The target is a lipocalin-like protein from Sphingobacterium.

Target sequence: MNLYRLIILVFSVLLLSSHAQQNPIHKKWKLVAEEITYFNFDNTRYEESRDRLDSIKNETVLFLPNGSFKSSDGDGSYKIIKDSVHLFLNGSTVSLKYELKNSKLVMERHIKESRFIIRSKLYLE

Starting binder sequence: SKGQHAKMIEGNPVNKVNVAIMDVDYIRRIVRESGELSEGDKEEIYKYLRLIKKTLEEAVEMLKAEQ

Here is the predicted structure of the unmutated complex.
């Protein structure tokens, strides 16, 4: 191996190692709160007095770069498509819109009920 | 509060209880607004009683799954 080939190889490995920067979502997150709001099917607010912000304790989730996640309630796989995280666990799929800002993660889903829509926002740090 | 966790997939069983409460309140409004329940009113009440039962059973199953 001549000197140039060695330098290129070493630099390539160093570059790949330093560029193996992870998506900021690839860390262990602590669920700190869930915000619940209710909407009519026309997306206006439904019975605002029922809105809640619940504290969450002892719940964590780790998103791994290989597409798996580990949580206090079980392990599964995930995919990120645009602004959504798609979680797969126990044969179920849940899609959450996410926003990642200032080392905080917010994930949001909508659950359609018979007369209203529930918006669940999960706050993670 | 027990500090129950909210699961990203299964959700918090308190949310199921709150849905059931909202459906009970709906039934109470039907009863309060009717002087005498029509057959249509009774059918609506039966529909939501069944939904309340299902919703509470789901909350029970979520609590069992946490053990």
């Amino acid at each position: 191996m001549n000197l140039y080939r060695l330098i290129i190889l070493v630099f390539s490995v160093l570059l790949l190692s330093s560029h193996a920067q992870q998506n900021p979502i690839h860390k262990k997150w602590k669920l700190v709160a869930e915000e619940i709001t209710y909407f009519n099917f026309d997306n206006t607010r439904y019975e605002e007095s029922r809105d809640r912000l619940d504290s969450i304790k002892n719940e964590t989730v780790l998103f791994l770069p290989n597409g798996s996640f580990k949580s206090s309630d079980g392990d599964g796989s995930y995919k990120i498509i645009k602004d959504s995280v798609h979680l797969f666990l126990n044969g179920s799929t849940v899609s959450l819109k996410y926003e990642l800002k200032n080392s905080k993660l917010v994930m949001e889903r909508h659950i359609k009920e018979s007369r209203f829509i529930i918006r669940s926002k999960l706050y993670l740090e | 509060s027990k500090g129950q966790h909210a699961k990203m997939i299964e959700g918090n069983p308190v949310n199921k209880v709150n849905v059931a409460i909202m459906d009970v309140d709906y039934i109470r409004r039907i009863v309060r607004e009717s002087g005498e329940l029509s057959e249509g009113d009774k059918e609506e009440i039966y529909k939501y009683l069944r939904l309340i039962k299902k919703t509470l059973e789901e909350a029970v199953e979520m609590l069992k799954a946490e053990q």

All structures and binding outcomes described here are predicted by computation, and none has been measured in an experiment.

## Design 1: I9M+N12D

The pair I9M+N12D ranks worse than the starting binder, which remains the reference for comparison. Binder Ile9, in helix 1, rests against the target's strand residues Leu87, Leu89 and Val94 and makes a backbone hydrogen bond to its Arg109. Binder Asn12, in a loop, only grazes target Glu34 and Asp54. The variant cannot be placed reliably on the target. Disturbed packing and repulsion between acids are both plausible causes, but the pair does not separate them.

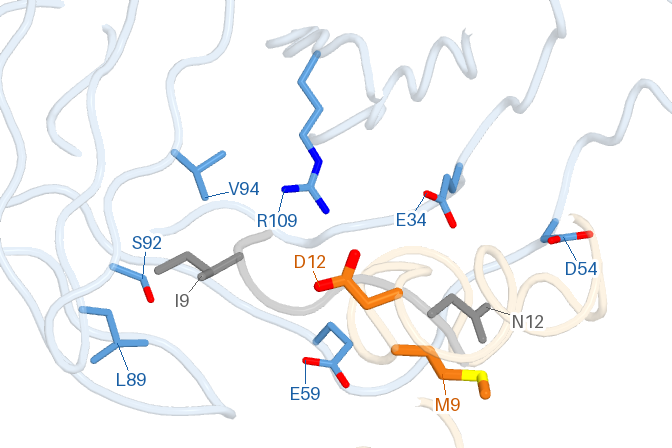
I9M+N12D overlaid on the reference pose near target Glu34, Asp54, Leu89 and Val94, with old side chains gray, new ones orange and target residues blue. Only one of the repeated predictions is pictured each time, with dashes for its possible hydrogen bonds; a bond that most other predictions lack is treated as absent in the text.

## Design 2: I9S

With I9S, predicted affinity falls, and the change is dropped. The model finds no dependable binding position. Serine is small and polar, so it probably cannot cover the hydrophobic patch of target Leu87, Leu89 and Val94 as isoleucine does.

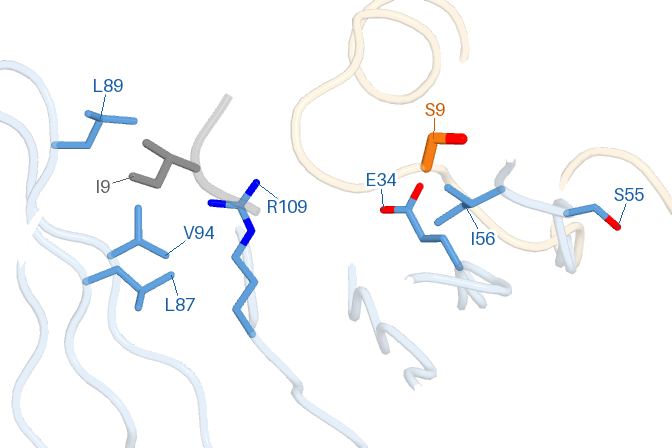
I9S overlaid on the reference pose beside target Leu87, Leu89, Val94 and Arg109.

## Design 3: Y48T

Y48T gives a predicted gain and becomes the reference. Binder Tyr48, in helix 3, lies against target Arg115, which the smaller threonine hardly reaches. Elsewhere, binder Asp23 gains a hydrogen bond to target Ser114, binder Leu51 meets that same serine, and binder Val19 contacts target Ile118, although binder Asn15 loses its hydrogen bond to target Glu34. Removing the bulky ring may let helices 2 and 3 settle more closely around this target loop.

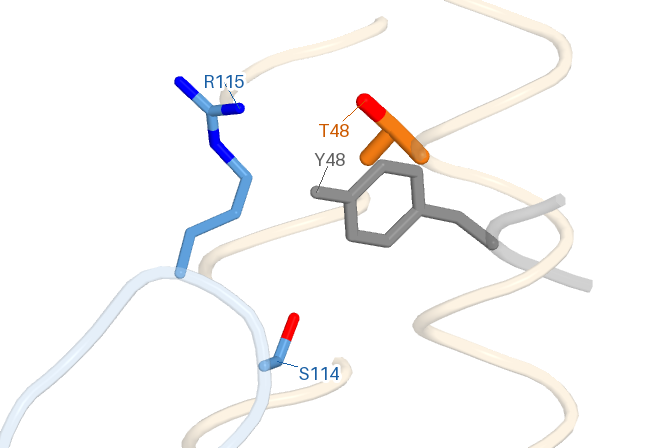
Y48T beside target Ser114 and Arg115.

## Design 4: K16L+D25I

Computed binding goes down sharply with K16L+D25I, and neither change is kept. In the reference, both helix 2 residues form salt bridges: binder Lys16 with target Glu113, and binder Asp25 with target Arg50. Hydrophobic replacements can make neither, and the variant has no reliable bound structure. Losing the charge pairs probably outweighs any relief from removing an acid near target Glu47, though the share of each change is unknown.

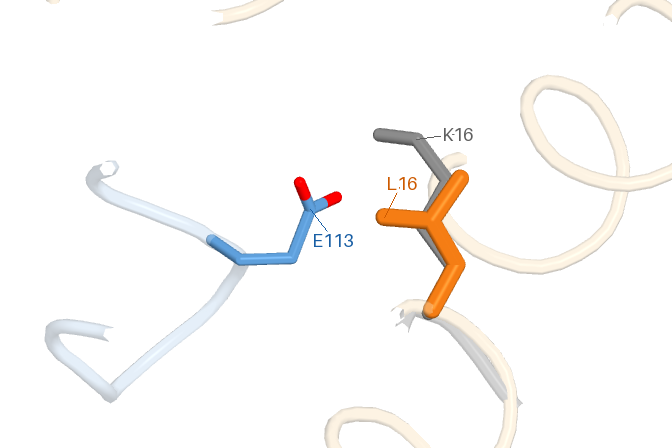
K16L overlaid on the reference pose next to target Glu113.

## Design 5: Q4A

Predicted affinity rises with Q4A, which joins Y48T in the reference. Binder Gln4, in helix 1, has no persistent partner, whereas Ala4 makes a backbone hydrogen bond to target Asp73. Binder Gly3 and His5 gain backbone hydrogen bonds to the same aspartate, and His5 also rests against it. Because the new bonds involve the main chain, the likely benefit of alanine is that its small size lets the start of the helix approach the target.

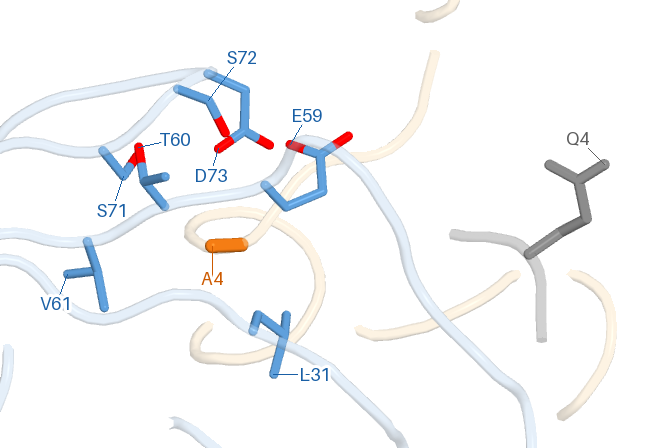
Q4A, with the old binder overlaid on the new pose, near target Glu59, Val61 and Asp73.

## Design 6: N15Q

N15Q ranks far worse, so asparagine stays. Binder Asn15, in helix 2, sits against target Ile36 and Ile118 and hydrogen bonds to target Arg52. Glutamine keeps the latter two contacts, but leaves Ile36 and bonds to target Tyr38. Meanwhile, binder Asn18 loses both its hydrogen bond and its packing with that tyrosine. The extra methylene appears to carry the amide into a neighbor's place, so a new hydrogen bond can cost more than it supplies.

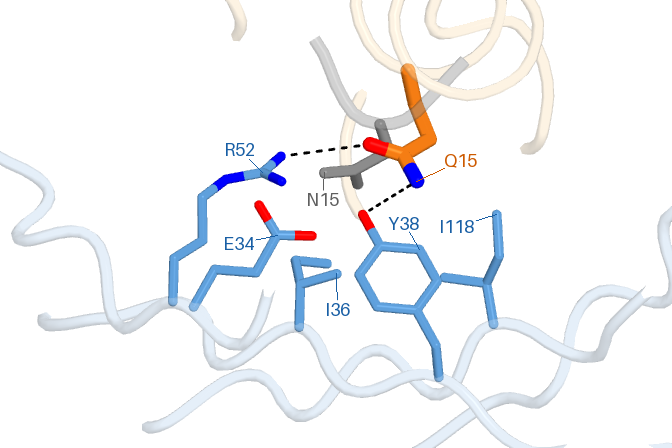
N15Q among target Ile36, Tyr38, Arg52 and Ile118.

## Design 7: E10Y

E10Y brings a large predicted loss and is set aside. Binder Glu10, in helix 1, only brushes target Arg109, while tyrosine makes a hydrogen bond to target Asn90. However, binder Gly3, Ala4 and His5 all lose their backbone bonds to target Asp73. Accommodating the ring may shift the helix enough to release its starting end.

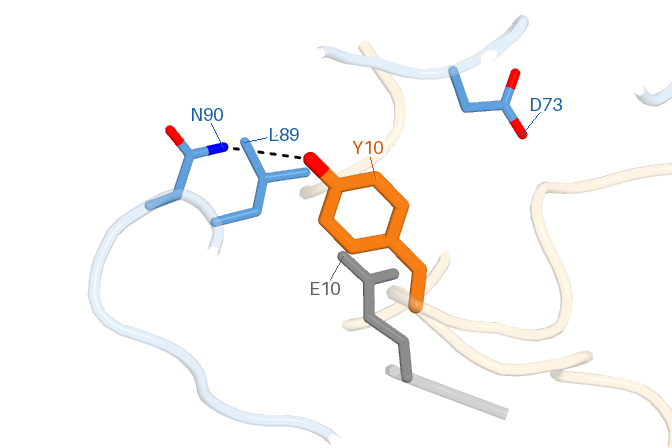
E10Y near target Asp73, Leu89 and Asn90.

## Design 8: N18V+D23V

For N18V+D23V, predicted affinity is much lower, and the reference stands. Binder Asn18 lies against target Tyr38 and hydrogen bonds to it, while binder Asp23 bonds to target Ser114 and pairs with the charge of target Arg115. Valine's side chain can form none of these polar interactions, and its branched shape also suits helices poorly. No trustworthy pose emerges, so these explanations are tentative, and neither change can be blamed alone.

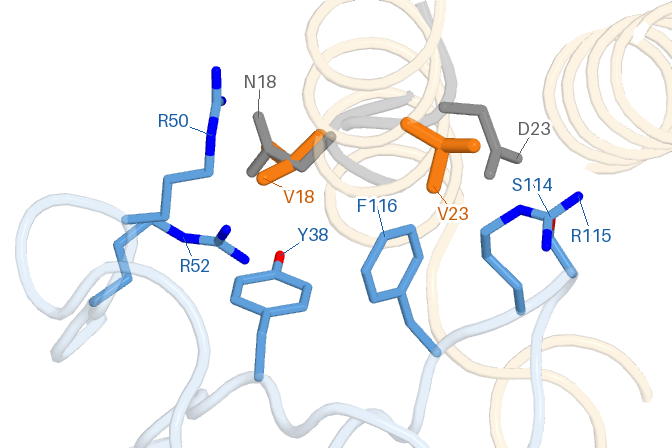
N18V+D23V overlaid on the reference pose near target Tyr38, Ser114 and Arg115.

## Design 9: H5L+L51E

Computed binding goes up with H5L+L51E, and both changes enter the reference. Binder His5 lies against target Asp73, Gly74 and Leu89. Leucine keeps the backbone bond to Asp73 but contacts target Val61 and Phe69, nonpolar strand residues that suit an aliphatic side chain. Nearby, binder Met8 leaves target Val61 and gains contact with target Leu96 and Arg109. In helix 3, binder Glu51 touches target Ser114 just as Leu51 does. The contacts point toward the repacking of helix 1 as the source of the gain, but neither change is tested alone.

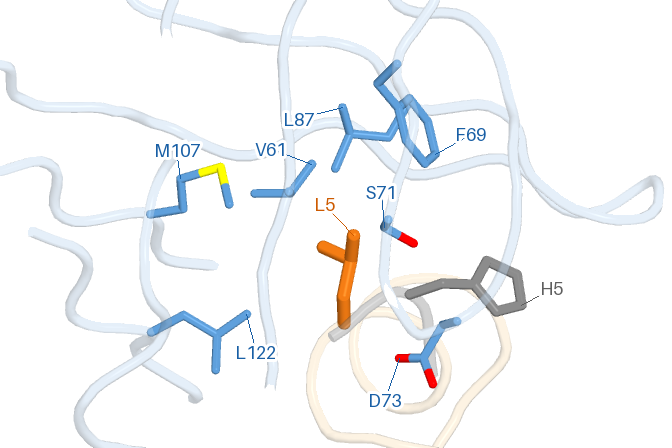
H5L among target Val61, Phe69 and Asp73.

## Design 10: I9M+E51T

I9M+E51T leaves predicted affinity about level and is not carried forward. Binder Met9 covers much the same patch as isoleucine, including target Leu87, Leu89 and Val94, and adds a backbone bond to target Arg109. Binder Thr51 still meets target Ser114. Other contacts slip, including binder Leu5 with target Val61 and binder Glu10 with target Asn90. Methionine seems acceptable here, so the loss in design 1 may reflect N12D or the different surrounding sequence.

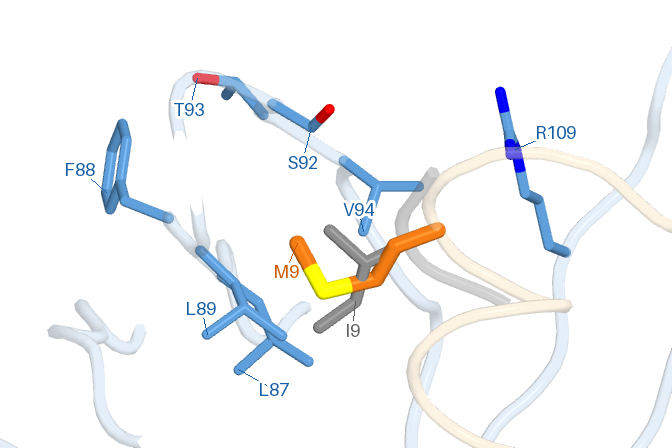
I9M against target Leu87, Phe88, Leu89, Ser92 and Val94.

## Design 11: A6G+K7L

A6G+K7L ranks about the same, leaving the reference in place. Binder Gly6 gives up alanine's packing against target Asp73 but preserves the backbone hydrogen bond, which may be the more useful contact. At binder position 7, neither lysine nor leucine holds a steady contact with the target, consistent with the lack of effect.

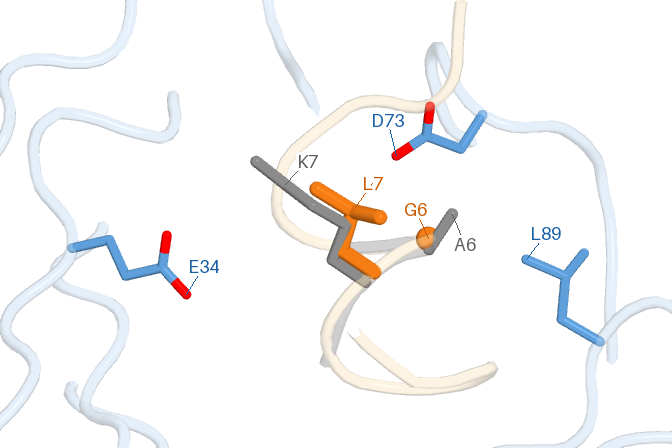
A6G+K7L near target Glu34, Asp73 and Leu89.

## Design 12: A6R+T48E

Predicted affinity falls steeply with A6R+T48E, and both changes are discarded. Binder Arg6 lies against target Asp73 and Leu89, but the backbone bonds from binder positions 5 and 6 to Asp73 disappear. Binder Thr48 hydrogen bonds to target Arg115 in the current reference, whereas Glu48 finds no lasting partner. Each change offers an opposite charge to a nearby target residue, yet neither forms a salt bridge. The lost hydrogen bonds at either site could account for the result.

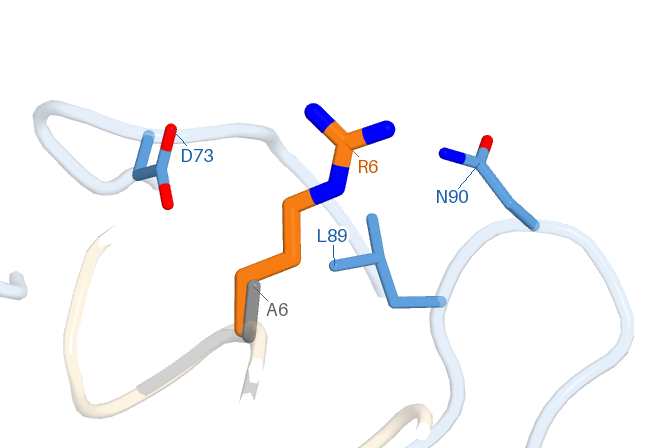
A6R beside target Asp73, Leu89 and Asn90.

## Design 13: E58H

Computed binding is essentially unchanged by E58H, so glutamate stays. Binder Glu58, in helix 3, sits near the like charge of target Glu113. Histidine removes that pairing but makes only glancing contact. The repulsion is probably mild, perhaps because water screens it.

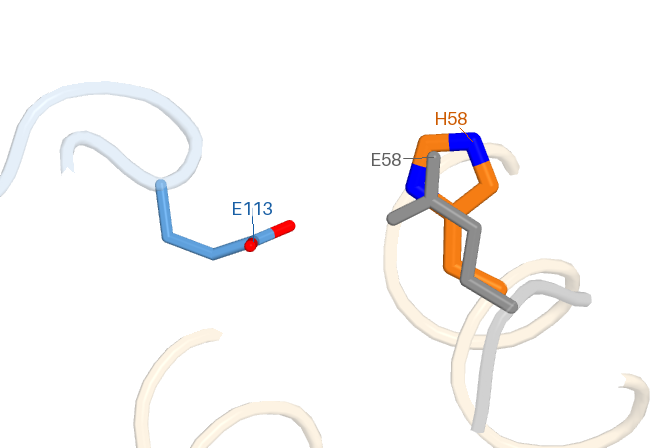
E58H near target Glu113.

## Design 14: A4S+M8F

A4S+M8F produces a predicted loss and is not adopted. Binder Ser4 retains alanine's contact with target Ile56 and backbone bond to target Glu59, and adds a side-chain bond to that glutamate. Binder Met8 nestles among target Leu96, Arg109, Ser120, Lys121 and Leu122; phenylalanine exchanges Lys121 for target Met107. Farther away, target Arg115 loses its salt bridges with binder Asp23 and Glu44 and its hydrogen bond with binder Thr48. The larger ring is a plausible cause, although this pair alone cannot establish that.

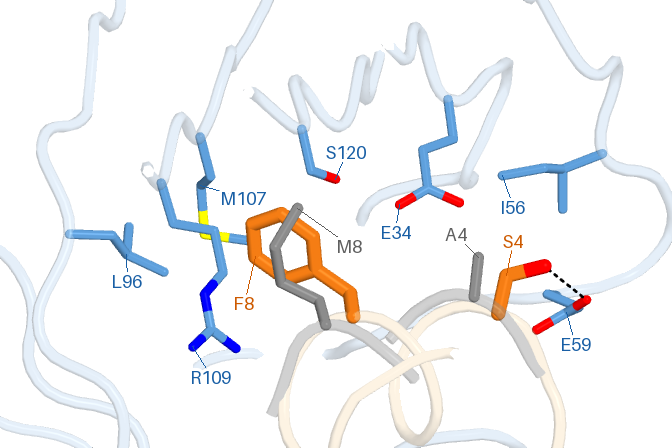
A4S+M8F among target Ile56, Glu59, Leu96, Met107 and Arg109.

## Design 15: A4S

On its own, A4S ranks level with the reference, which keeps alanine. Binder Ser4 again touches target Ile56 and adds a hydrogen bond to target Glu59, perhaps merely replacing one to water. Either small residue appears to fit, which points to M8F as the source of the preceding loss.

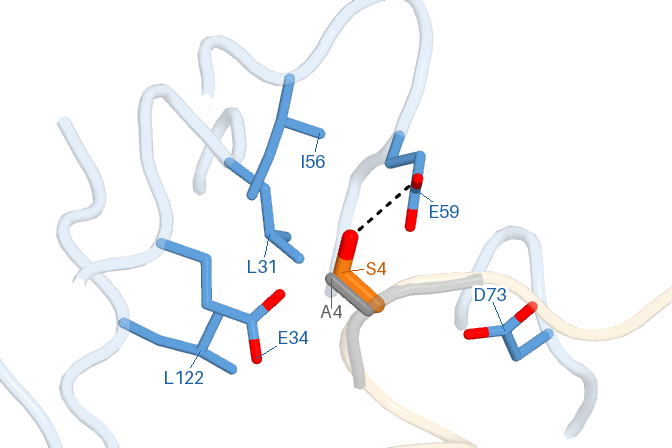
A4S beside target Ile56, Glu59 and Asp73.

## Design 16: D23N

D23N makes little difference to predicted affinity and is not retained. Binder Asn23 keeps the hydrogen bond to target Ser114 and replaces aspartate's salt bridge to target Arg115 with a hydrogen bond. Binder Asn18 and Ile21 also gain contacts with target Arg50. A negative charge thus seems dispensable here when the side chain can still hydrogen bond, which the valine of design 8 cannot.

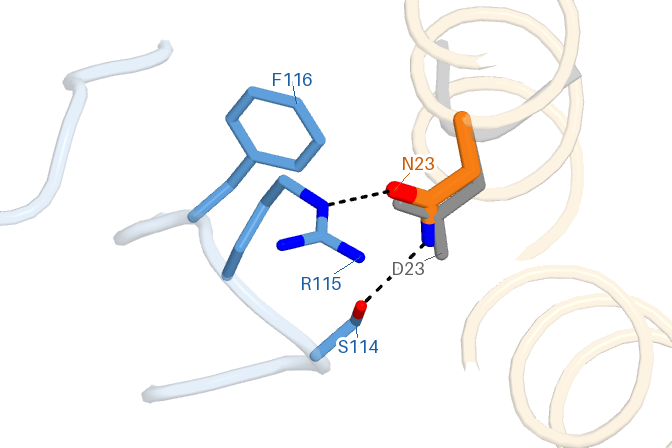
D23N beside target Ser114, Arg115 and Phe116.

## Design 17: M8F

With M8F alone, predicted affinity is lower, and methionine stays. Binder Phe8 again gains target Met107 and leaves target Lys121. Despite some new contacts elsewhere, the salt bridges from binder Asp23 and Glu44 and the hydrogen bond from binder Thr48 to target Arg115 are again lost. The rigid ring may tilt the whole binder where flexible methionine adapts, with the cost appearing at a distant loop.

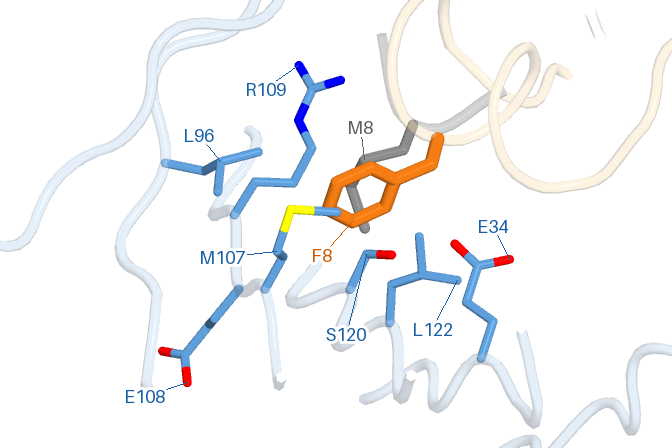
M8F among target Leu96, Met107, Arg109, Ser120 and Leu122.

## What the predictions favor

The best-ranked binder is design 9, which carries Q4A+H5L+Y48T+L51E. It ranks far better than the start, and its interface is predicted with confidence.

Final binder sequence: SKGALAKMIEGNPVNKVNVAIMDVDYIRRIVRESGELSEGDKEEIYKTLREIKKTLEEAVEMLKAEQ

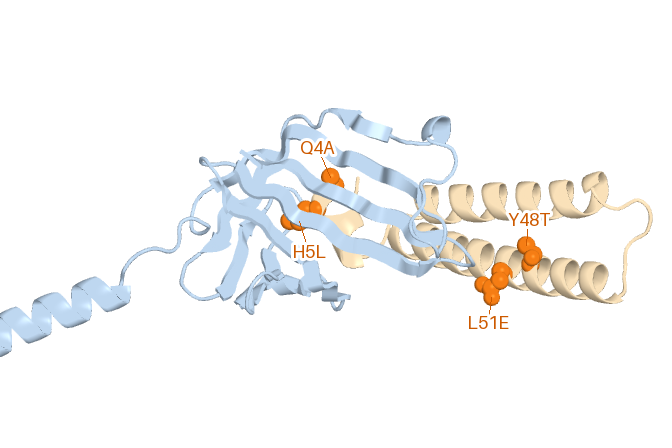
The whole final complex, with the target pale blue, the binder pale orange and the side chains that differ from the start as orange spheres.

In binder helix 1, the predictions favor nonaromatic hydrophobic side chains against the target's strands: Leu5 on target Val61 and Phe69, Met8 beside target Leu96 and Leu122, and Ile9, or possibly methionine, on target Leu87, Leu89 and Val94. Small residues at binder positions 4 and 6 appear to let the backbone bond to target Glu59 and Asp73.

In helices 2 and 3, they favor polar groups of suitable reach: binder Asn15 by target Ile36, binder Lys16 at target Glu113, and binder Asn18 on target Tyr38. The target's Ser114 and Arg115 are well served by aspartate or asparagine at binder position 23 and threonine at 48. Binder Val19, Met22 and Tyr26 add packing, though no alternatives are tested.

The predictions disfavor aromatic rings in the binder as Phe8, Tyr10 or Tyr48, a small polar Ser9, and the longer Gln15. They also disfavor hydrophobic replacements at 16 and 25 or at 18 and 23, and Arg6 with Glu48, each judged only as a pair. Above all, they favor side chains that fit their own site while preserving the hydrogen bonds and salt bridges across the rest of the interface.